Biochemist: Our target is the LexA repressor, the protein that holds bacterial DNA-damage genes in check. The stretch we work with reads: MKKALTRKQEESYQCILRYTNEHGYPPTIREFGKLIGVKSTSSAFSRIKQLELNGYIRRIPASPRAIEIL

Biochemist: The binder is an antibody Fv, numbered straight along each chain. Its starting heavy and light chains are: VH: QVQLVQSGAEVKKPGESVKVSCKASGYTFTSYNIHWVRQAPGQGLEWMGWIDPSDGFIQYNEKFKGRVTITADKSTSTAYMELSSLRSEDTAVYYCARGKAVAAYWGQGTTVTVSS VL: DIQMTQSPSSLSASVGDRVTITCKASQNIHKFLAWYQQKPGKAPKLLISSASKLQSGVPSRFSGSGSGTDFTLTISSLQPEDFATYFCQQGIGYTRTFGQGTKVEIK

Biochemist: How does this design sit?

Structural biologist: Nothing here is measured at the bench: the structures are modelled, and each effect is called from how a structure prediction model rates the interface. In the model, the light chain covers a helix and a strand of LexA. L:H30 hydrogen-bonds to the target's Y13, L:F32 lies against L17, T20 and N21, L:I92 meets I69, and L:Y94 spans Y25 to I67. The side chain of L:R96 hydrogen-bonds to the backbone of G24. The heavy chain holds the neighbouring loop: H:W50 and H:D52 reach Y25, H:F57 reaches R65, and H:K100 reaches H23.

Biochemist: Take H:K100Y together with L:F32L. The lysine, in CDR-H3, rests on the target's H23, and the phenylalanine, in CDR-L1, on L17, T20 and N21. How should this mutant be ranked against the incumbent?

Structural biologist: Far below it, by prediction, so the starting design stays the incumbent. Neither new side chain is placed reliably. Tyrosine lacks lysine's charge and leucine lacks an aromatic ring, but the pair can't tell us which loss matters.

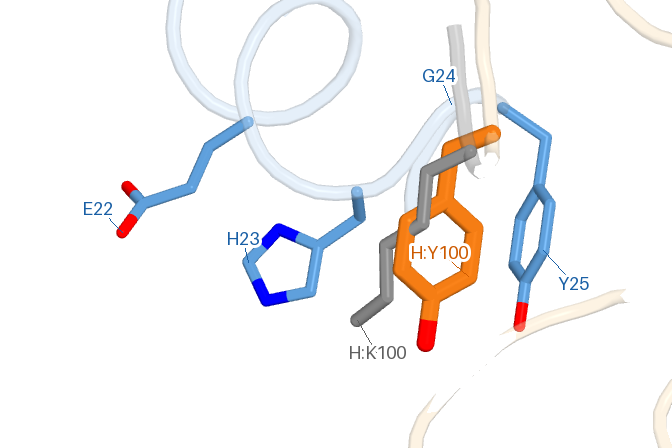
H:K100Y laid onto the earlier design's pose, with the old side chain gray, the new one orange and the target's E22, H23, G24 and Y25 blue. In every panel, a dashed line is a polar contact in that particular model; the text goes by what most predictions agree on, which may be fewer bonds.

Biochemist: Next is L:Y94S, in CDR-L3. The tyrosine touches the target's Y25, P26, I60, R65 and I67, and hydrogen-bonds to the backbone of I67. Does the swap leave binding intact?

Structural biologist: No, the predicted binding is badly impaired, and the incumbent stands. The model finds no dependable position for the serine. It is probably too small to replace the tyrosine's broad aromatic contact.

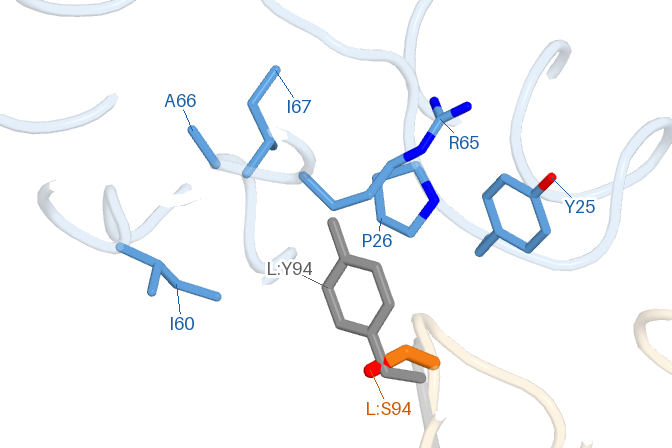
L:Y94S laid onto the earlier design's pose, with the target's Y25, P26, I60, R65, A66 and I67.

Biochemist: Now H:K100N alone, at the lysine that rests on the target's H23. Is this mutant a downgrade from the incumbent?

Structural biologist: Yes, a large one in the predictions, and it isn't carried forward. The asparagine has no trustworthy placement. It is shorter than lysine and uncharged, which may leave this spot poorly filled.

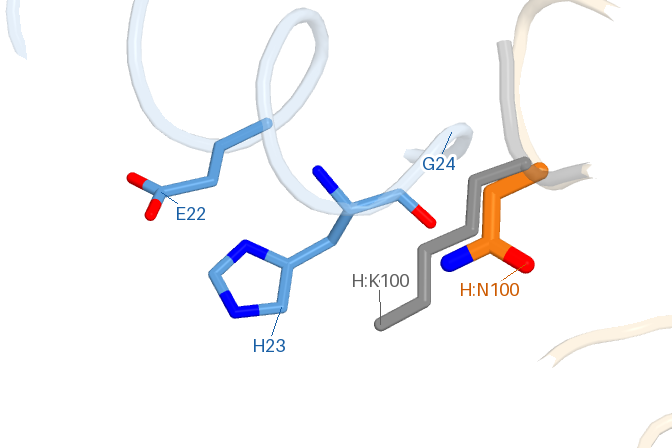
H:K100N laid onto the earlier design's pose, with the target's E22, H23 and G24.

Biochemist: Then L:F32W, which keeps an aromatic ring where the phenylalanine meets the target's L17, T20 and N21. Could it give the binder a tighter hold?

Structural biologist: No, a much looser hold is predicted, and the incumbent remains. The tryptophan's position can't be relied on. My inference is that its larger ring system is too bulky for this spot.

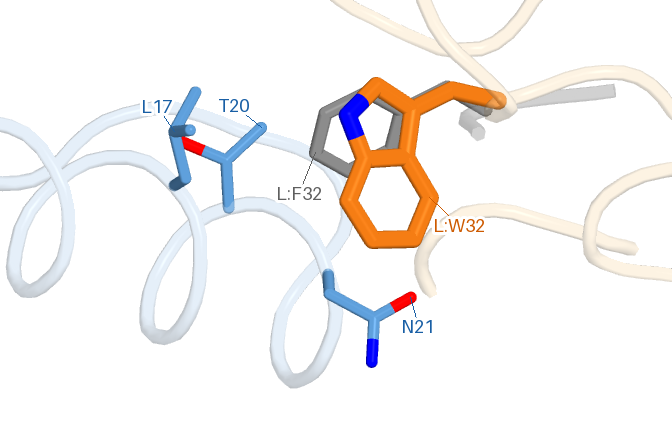
L:F32W beside the target's L17, T20 and N21.

Biochemist: Consider H:A101T, in CDR-H3. The alanine only grazes the target's N21 and G24. Is the mutant predicted to bind more strongly?

Structural biologist: Yes, it appears to bind more strongly, and it becomes the incumbent. T101 now sits firmly against N21 and G24, while the neighbouring H:K100 gains a hydrogen bond to the backbone of E22. Threonine's extra size probably helps fill the space.

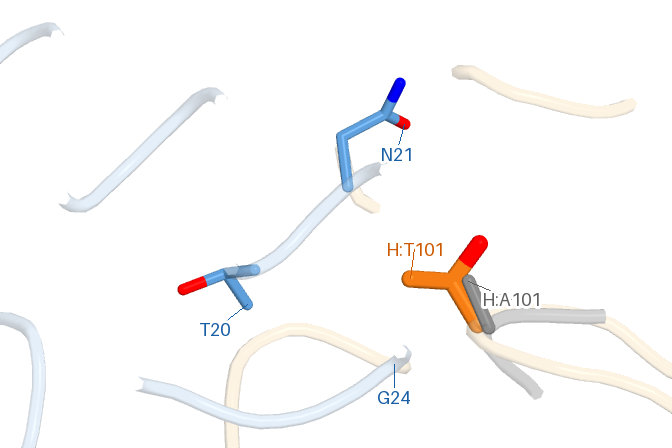
H:A101T beside the target's T20, N21 and G24.

Biochemist: On that background, L:I92L and L:Y94F come together. I92 touches the target's I69; Y94 touches Y25, P26, R65 and I67. Where does the mutant rank against the incumbent?

Structural biologist: Below it, by prediction, so both swaps are dropped. Neither new side chain is confidently positioned. Phenylalanine lacks tyrosine's hydroxyl and leucine is shaped differently from isoleucine, but the two effects can't be separated.

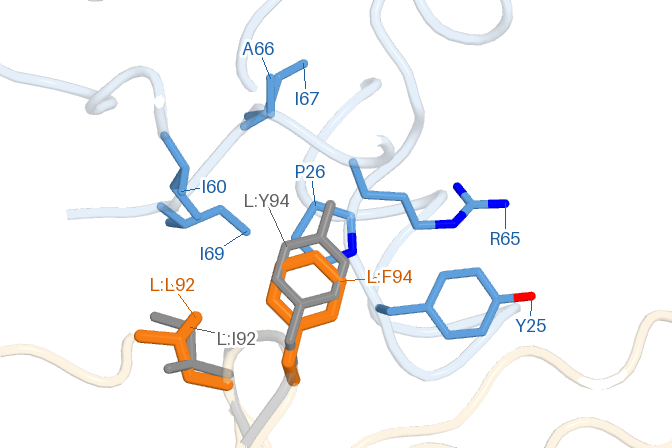
L:Y94F and L:I92L, with the target's Y25, P26, I60, R65, A66, I67 and I69.

Biochemist: H:T101L with L:F32N is another pair. T101 lies against the target's N21 and G24, F32 against T20 and N21. Is binding left intact?

Structural biologist: No, it is predicted to be severely impaired, and the incumbent is kept. Both replacements are poorly resolved in the model. Leucine gives up a polar group and asparagine an aromatic ring, and either could be at fault.

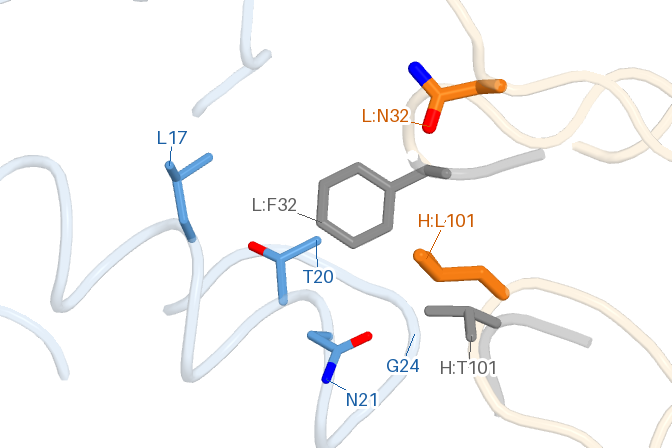
H:T101L and L:F32N, with the target's L17, T20, N21 and G24.

Biochemist: H:D52N is in CDR-H2, where the aspartate hydrogen-bonds to the target's Y25. Should we call this mutant a downgrade?

Structural biologist: No, an upgrade in the predictions, and the new incumbent. N52 keeps the hydrogen bond to Y25, and L:F32 again touches L17. It seems this position needs polarity but not a negative charge.

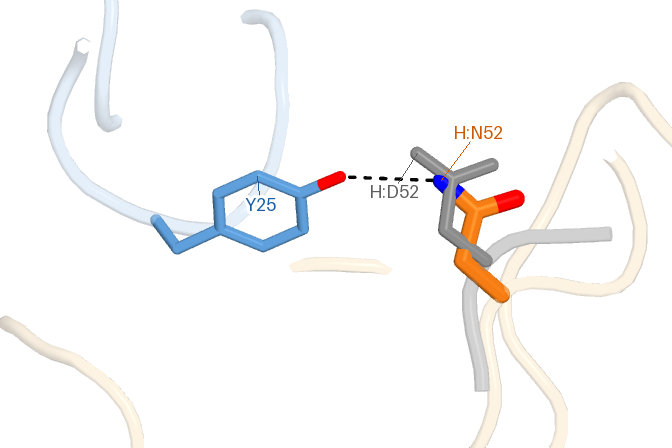
H:D52N beside the target's Y25.

Biochemist: Now H:F57L and L:R96S together. F57 rests on the target's Y25 and R65, while R96 hydrogen-bonds to the backbone of G24. Could they tighten the hold?

Structural biologist: No, the predicted hold is far looser, and neither swap is kept. Both new side chains lack a reliable pose. The pair removes an aromatic ring and a long, charged side chain, so the blame can't be assigned.

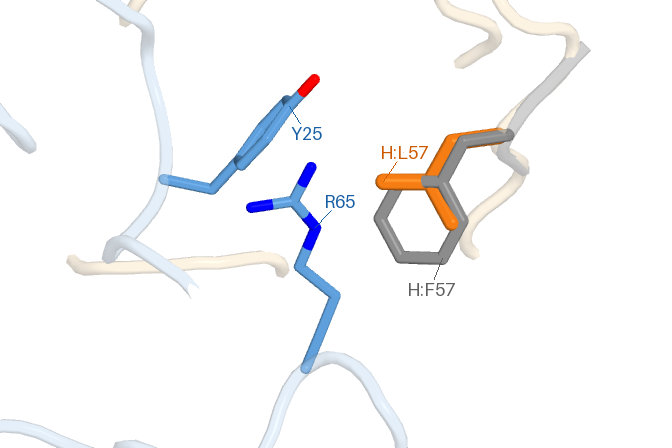
H:F57L laid onto the earlier design's pose, with the target's Y25 and R65.

Biochemist: L:Y94R returns to the tyrosine that touches the target's Y25, P26, I60, R65 and I67 and hydrogen-bonds to the backbone of I67. Does the model expect stronger binding?

Structural biologist: No, it appears to bind more weakly, and the incumbent holds its place. R94 hydrogen-bonds to S63 and to the backbone of R65, and rests on R65, but the wider contact is gone. H:T101 picks up hydrogen bonds to the backbones of T20 and N21 yet leaves G24, and H:K100 loses its bond to E22. Placing one positive charge beside another, at R65, is a likely penalty.

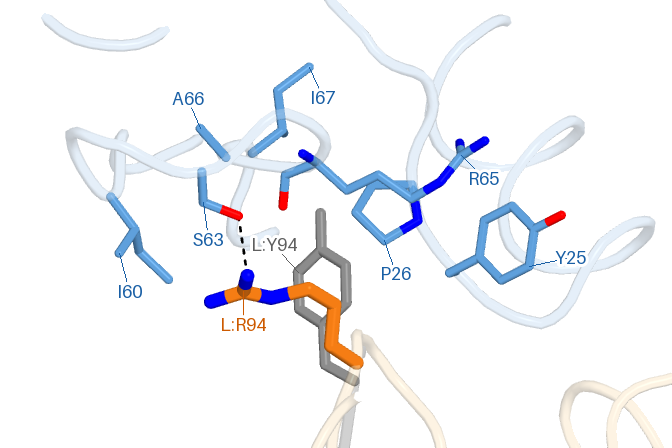
L:Y94R, with the target's Y25, P26, I60, S63, R65, A66 and I67.

Biochemist: L:R96G tests the arginine by itself, with its hydrogen bond to the backbone of the target's G24. How does it rank?

Structural biologist: Far below the incumbent in the predictions, so the arginine stays. The glycine isn't placed with confidence. It has no side chain with which to make that hydrogen bond, which probably accounts for much of the loss.

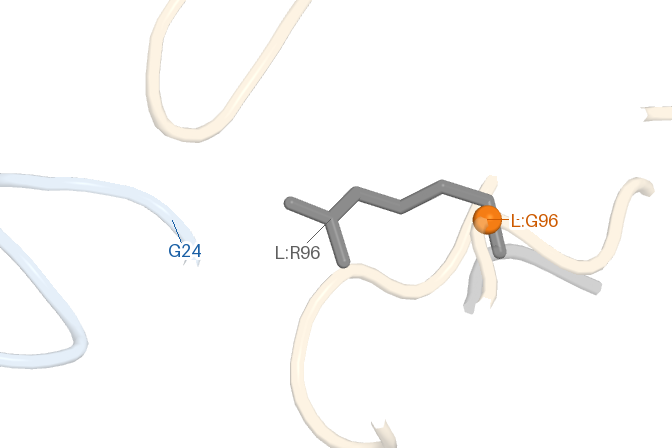
L:R96G beside the target's G24.

Biochemist: L:H30W and L:S50Q are paired next. H30 hydrogen-bonds to the target's Y13 and also touches L17; S50, in CDR-L2, just brushes N21. Is binding intact?

Structural biologist: No, it is predicted to be impaired, and the incumbent is unchanged. Yet W30 retains the contacts with Y13 and L17, and Q50 still only brushes N21. The contacts don't explain the drop.

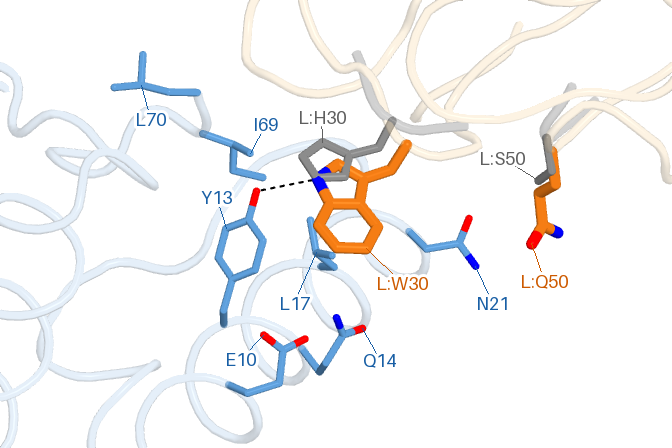
L:H30W and L:S50Q, with the target's E10, Y13, Q14, L17, N21, I69 and L70.

Biochemist: H:K100L comes with L:N28M. K100 touches the target's H23 and hydrogen-bonds to the backbone of E22; N28, in CDR-L1, is only marginally near K2 and L70. A downgrade or not?

Structural biologist: A downgrade, by prediction, and not carried forward. L100 still covers H23 and H:T101 touches N21, but the bond to E22 is lost, as leucine can't form it. That may be the cause, though M28, as marginal as N28, isn't ruled out.

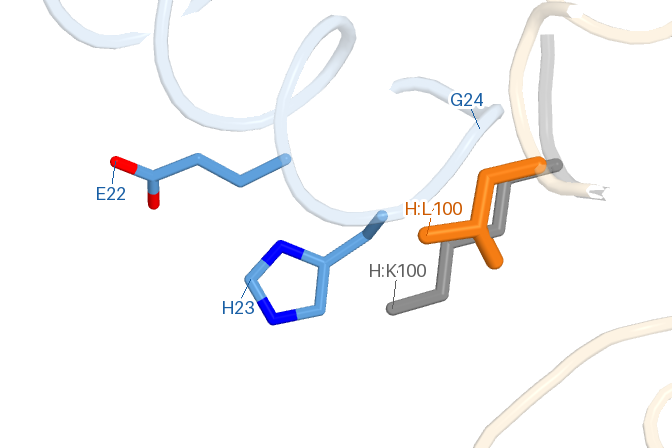
H:K100L beside the target's E22, H23 and G24.

Biochemist: L:H30I puts a greasy side chain where the histidine hydrogen-bonds to the target's Y13 and touches L17. Does the hold get tighter?

Structural biologist: It stays similar in the predictions, so the incumbent is retained. I30 loses Y13 but keeps L17. Perhaps its greasy contact makes up for the missing hydrogen bond.

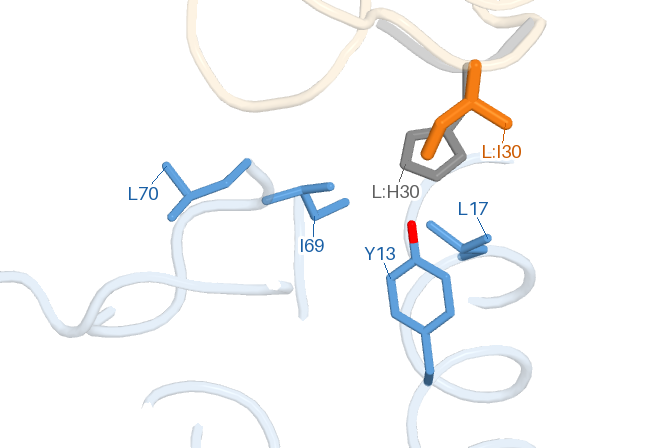
L:H30I, with the target's Y13, L17, I69 and L70.

Biochemist: H:F57Y is combined with L:T95R. F57 rests on the target's Y25 and R65, while T95, in CDR-L3, has no steady contact. Is stronger binding predicted?

Structural biologist: Yes, it appears to bind more strongly, and both swaps enter the new incumbent. Y57 keeps the contacts with Y25 and R65, and R95 touches nothing steadily. Tyrosine preserves the aromatic ring, but the contacts don't show where the gain comes from.

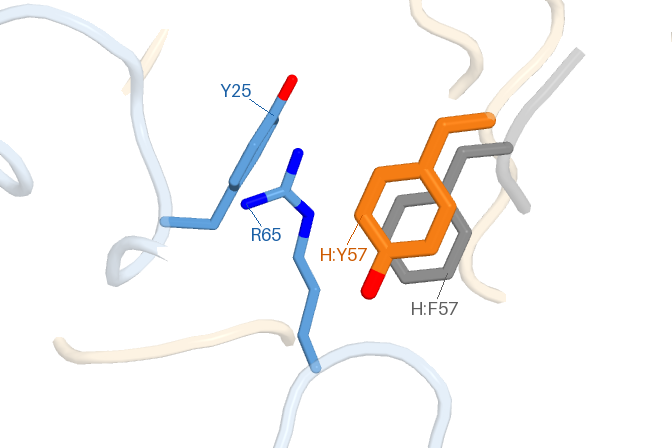
H:F57Y beside the target's Y25 and R65.

Biochemist: Next, H:T101H with L:I92F. T101 lies against the target's N21 and G24, I92 against I69. Where does this mutant rank?

Structural biologist: Far below the incumbent, by prediction, and neither swap is kept. H101 even gains hydrogen bonds to N21 and its backbone, and F92 still meets I69. But G24 is no longer covered and L:H30 loses touch with Y13. Both new side chains are bulkier, which may disturb the fit.

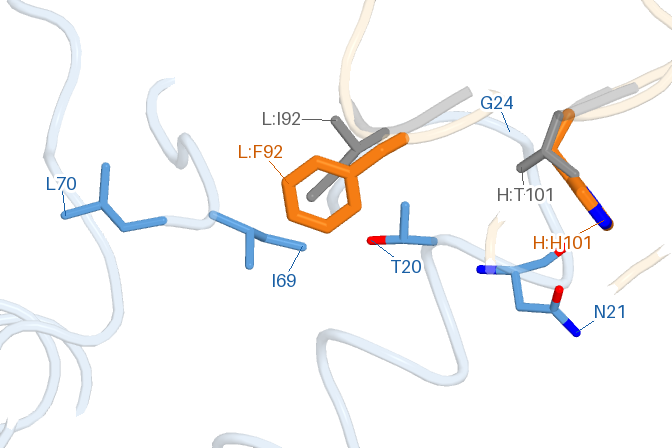
H:T101H and L:I92F, with the target's T20, N21, G24, I69 and L70.

Biochemist: And H:V102T with H:A104D, both in CDR-H3 and neither in steady contact with the target. Is binding left intact?

Structural biologist: Yes, and it is predicted to improve, so both swaps are carried forward. Neither T102 nor D104 touches LexA steadily either. The contacts offer no reason, and the gain can't be assigned to one swap.

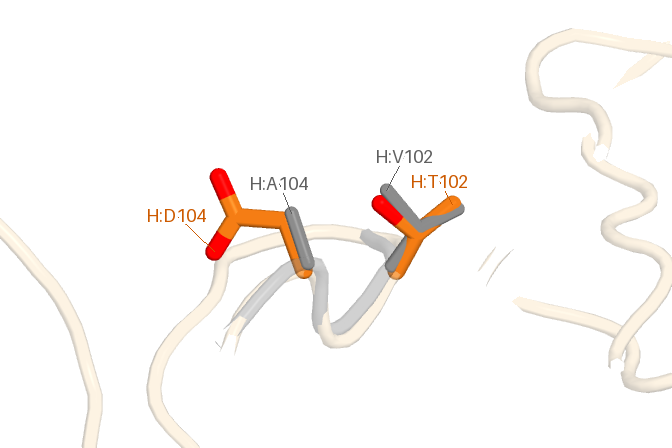
H:V102T and H:A104D, with no target residue close enough to be drawn.

Biochemist: So which design stands as the overall best?

Structural biologist: This latest incumbent, predicted to be far better than the start. It carries H:D52N, H:F57Y, H:A101T, H:V102T, H:A104D and L:T95R: VH: QVQLVQSGAEVKKPGESVKVSCKASGYTFTSYNIHWVRQAPGQGLEWMGWINPSDGYIQYNEKFKGRVTITADKSTSTAYMELSSLRSEDTAVYYCARGKTTADYWGQGTTVTVSS VL: DIQMTQSPSSLSASVGDRVTITCKASQNIHKFLAWYQQKPGKAPKLLISSASKLQSGVPSRFSGSGSGTDFTLTISSLQPEDFATYFCQQGIGYRRTFGQGTKVEIK

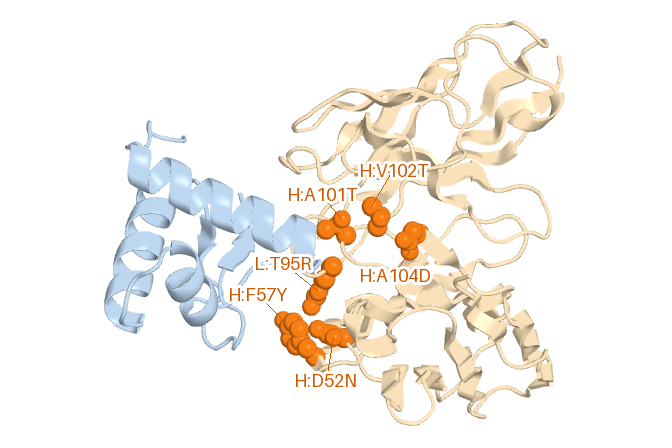
The whole final complex, target pale blue and binder pale orange, with the side chains that differ from the start as orange spheres.

Biochemist: What does this target want from a binder?

Structural biologist: The predictions favor a tyrosine at L:94, spread over Y25, P26, I60, R65 and I67; serine and arginine each fare worse alone, and phenylalanine does in a pair. They favor phenylalanine at L:32, against the L17, T20 and N21 helix face, since tryptophan alone is already too much. L:R96 should stay, to hydrogen-bond to the backbone of G24.

On the heavy chain, keep a lysine at 100 for E22 and H23, a small threonine at 101 for N21 and G24, and a neutral polar asparagine at 52 for Y25. An aromatic residue at 57 looks sensible, and so does isoleucine at L:92, but those swaps were only seen in pairs. H:W50 also touches Y25, though it is never varied. L:30 is more tolerant, as isoleucine does about as well as histidine.

What to avoid is trimming these anchors, forcing in bulk, or setting a positive charge at L:94 beside R65. And extra hydrogen bonds alone don't guarantee a better prediction, as H:T101H with L:I92F shows.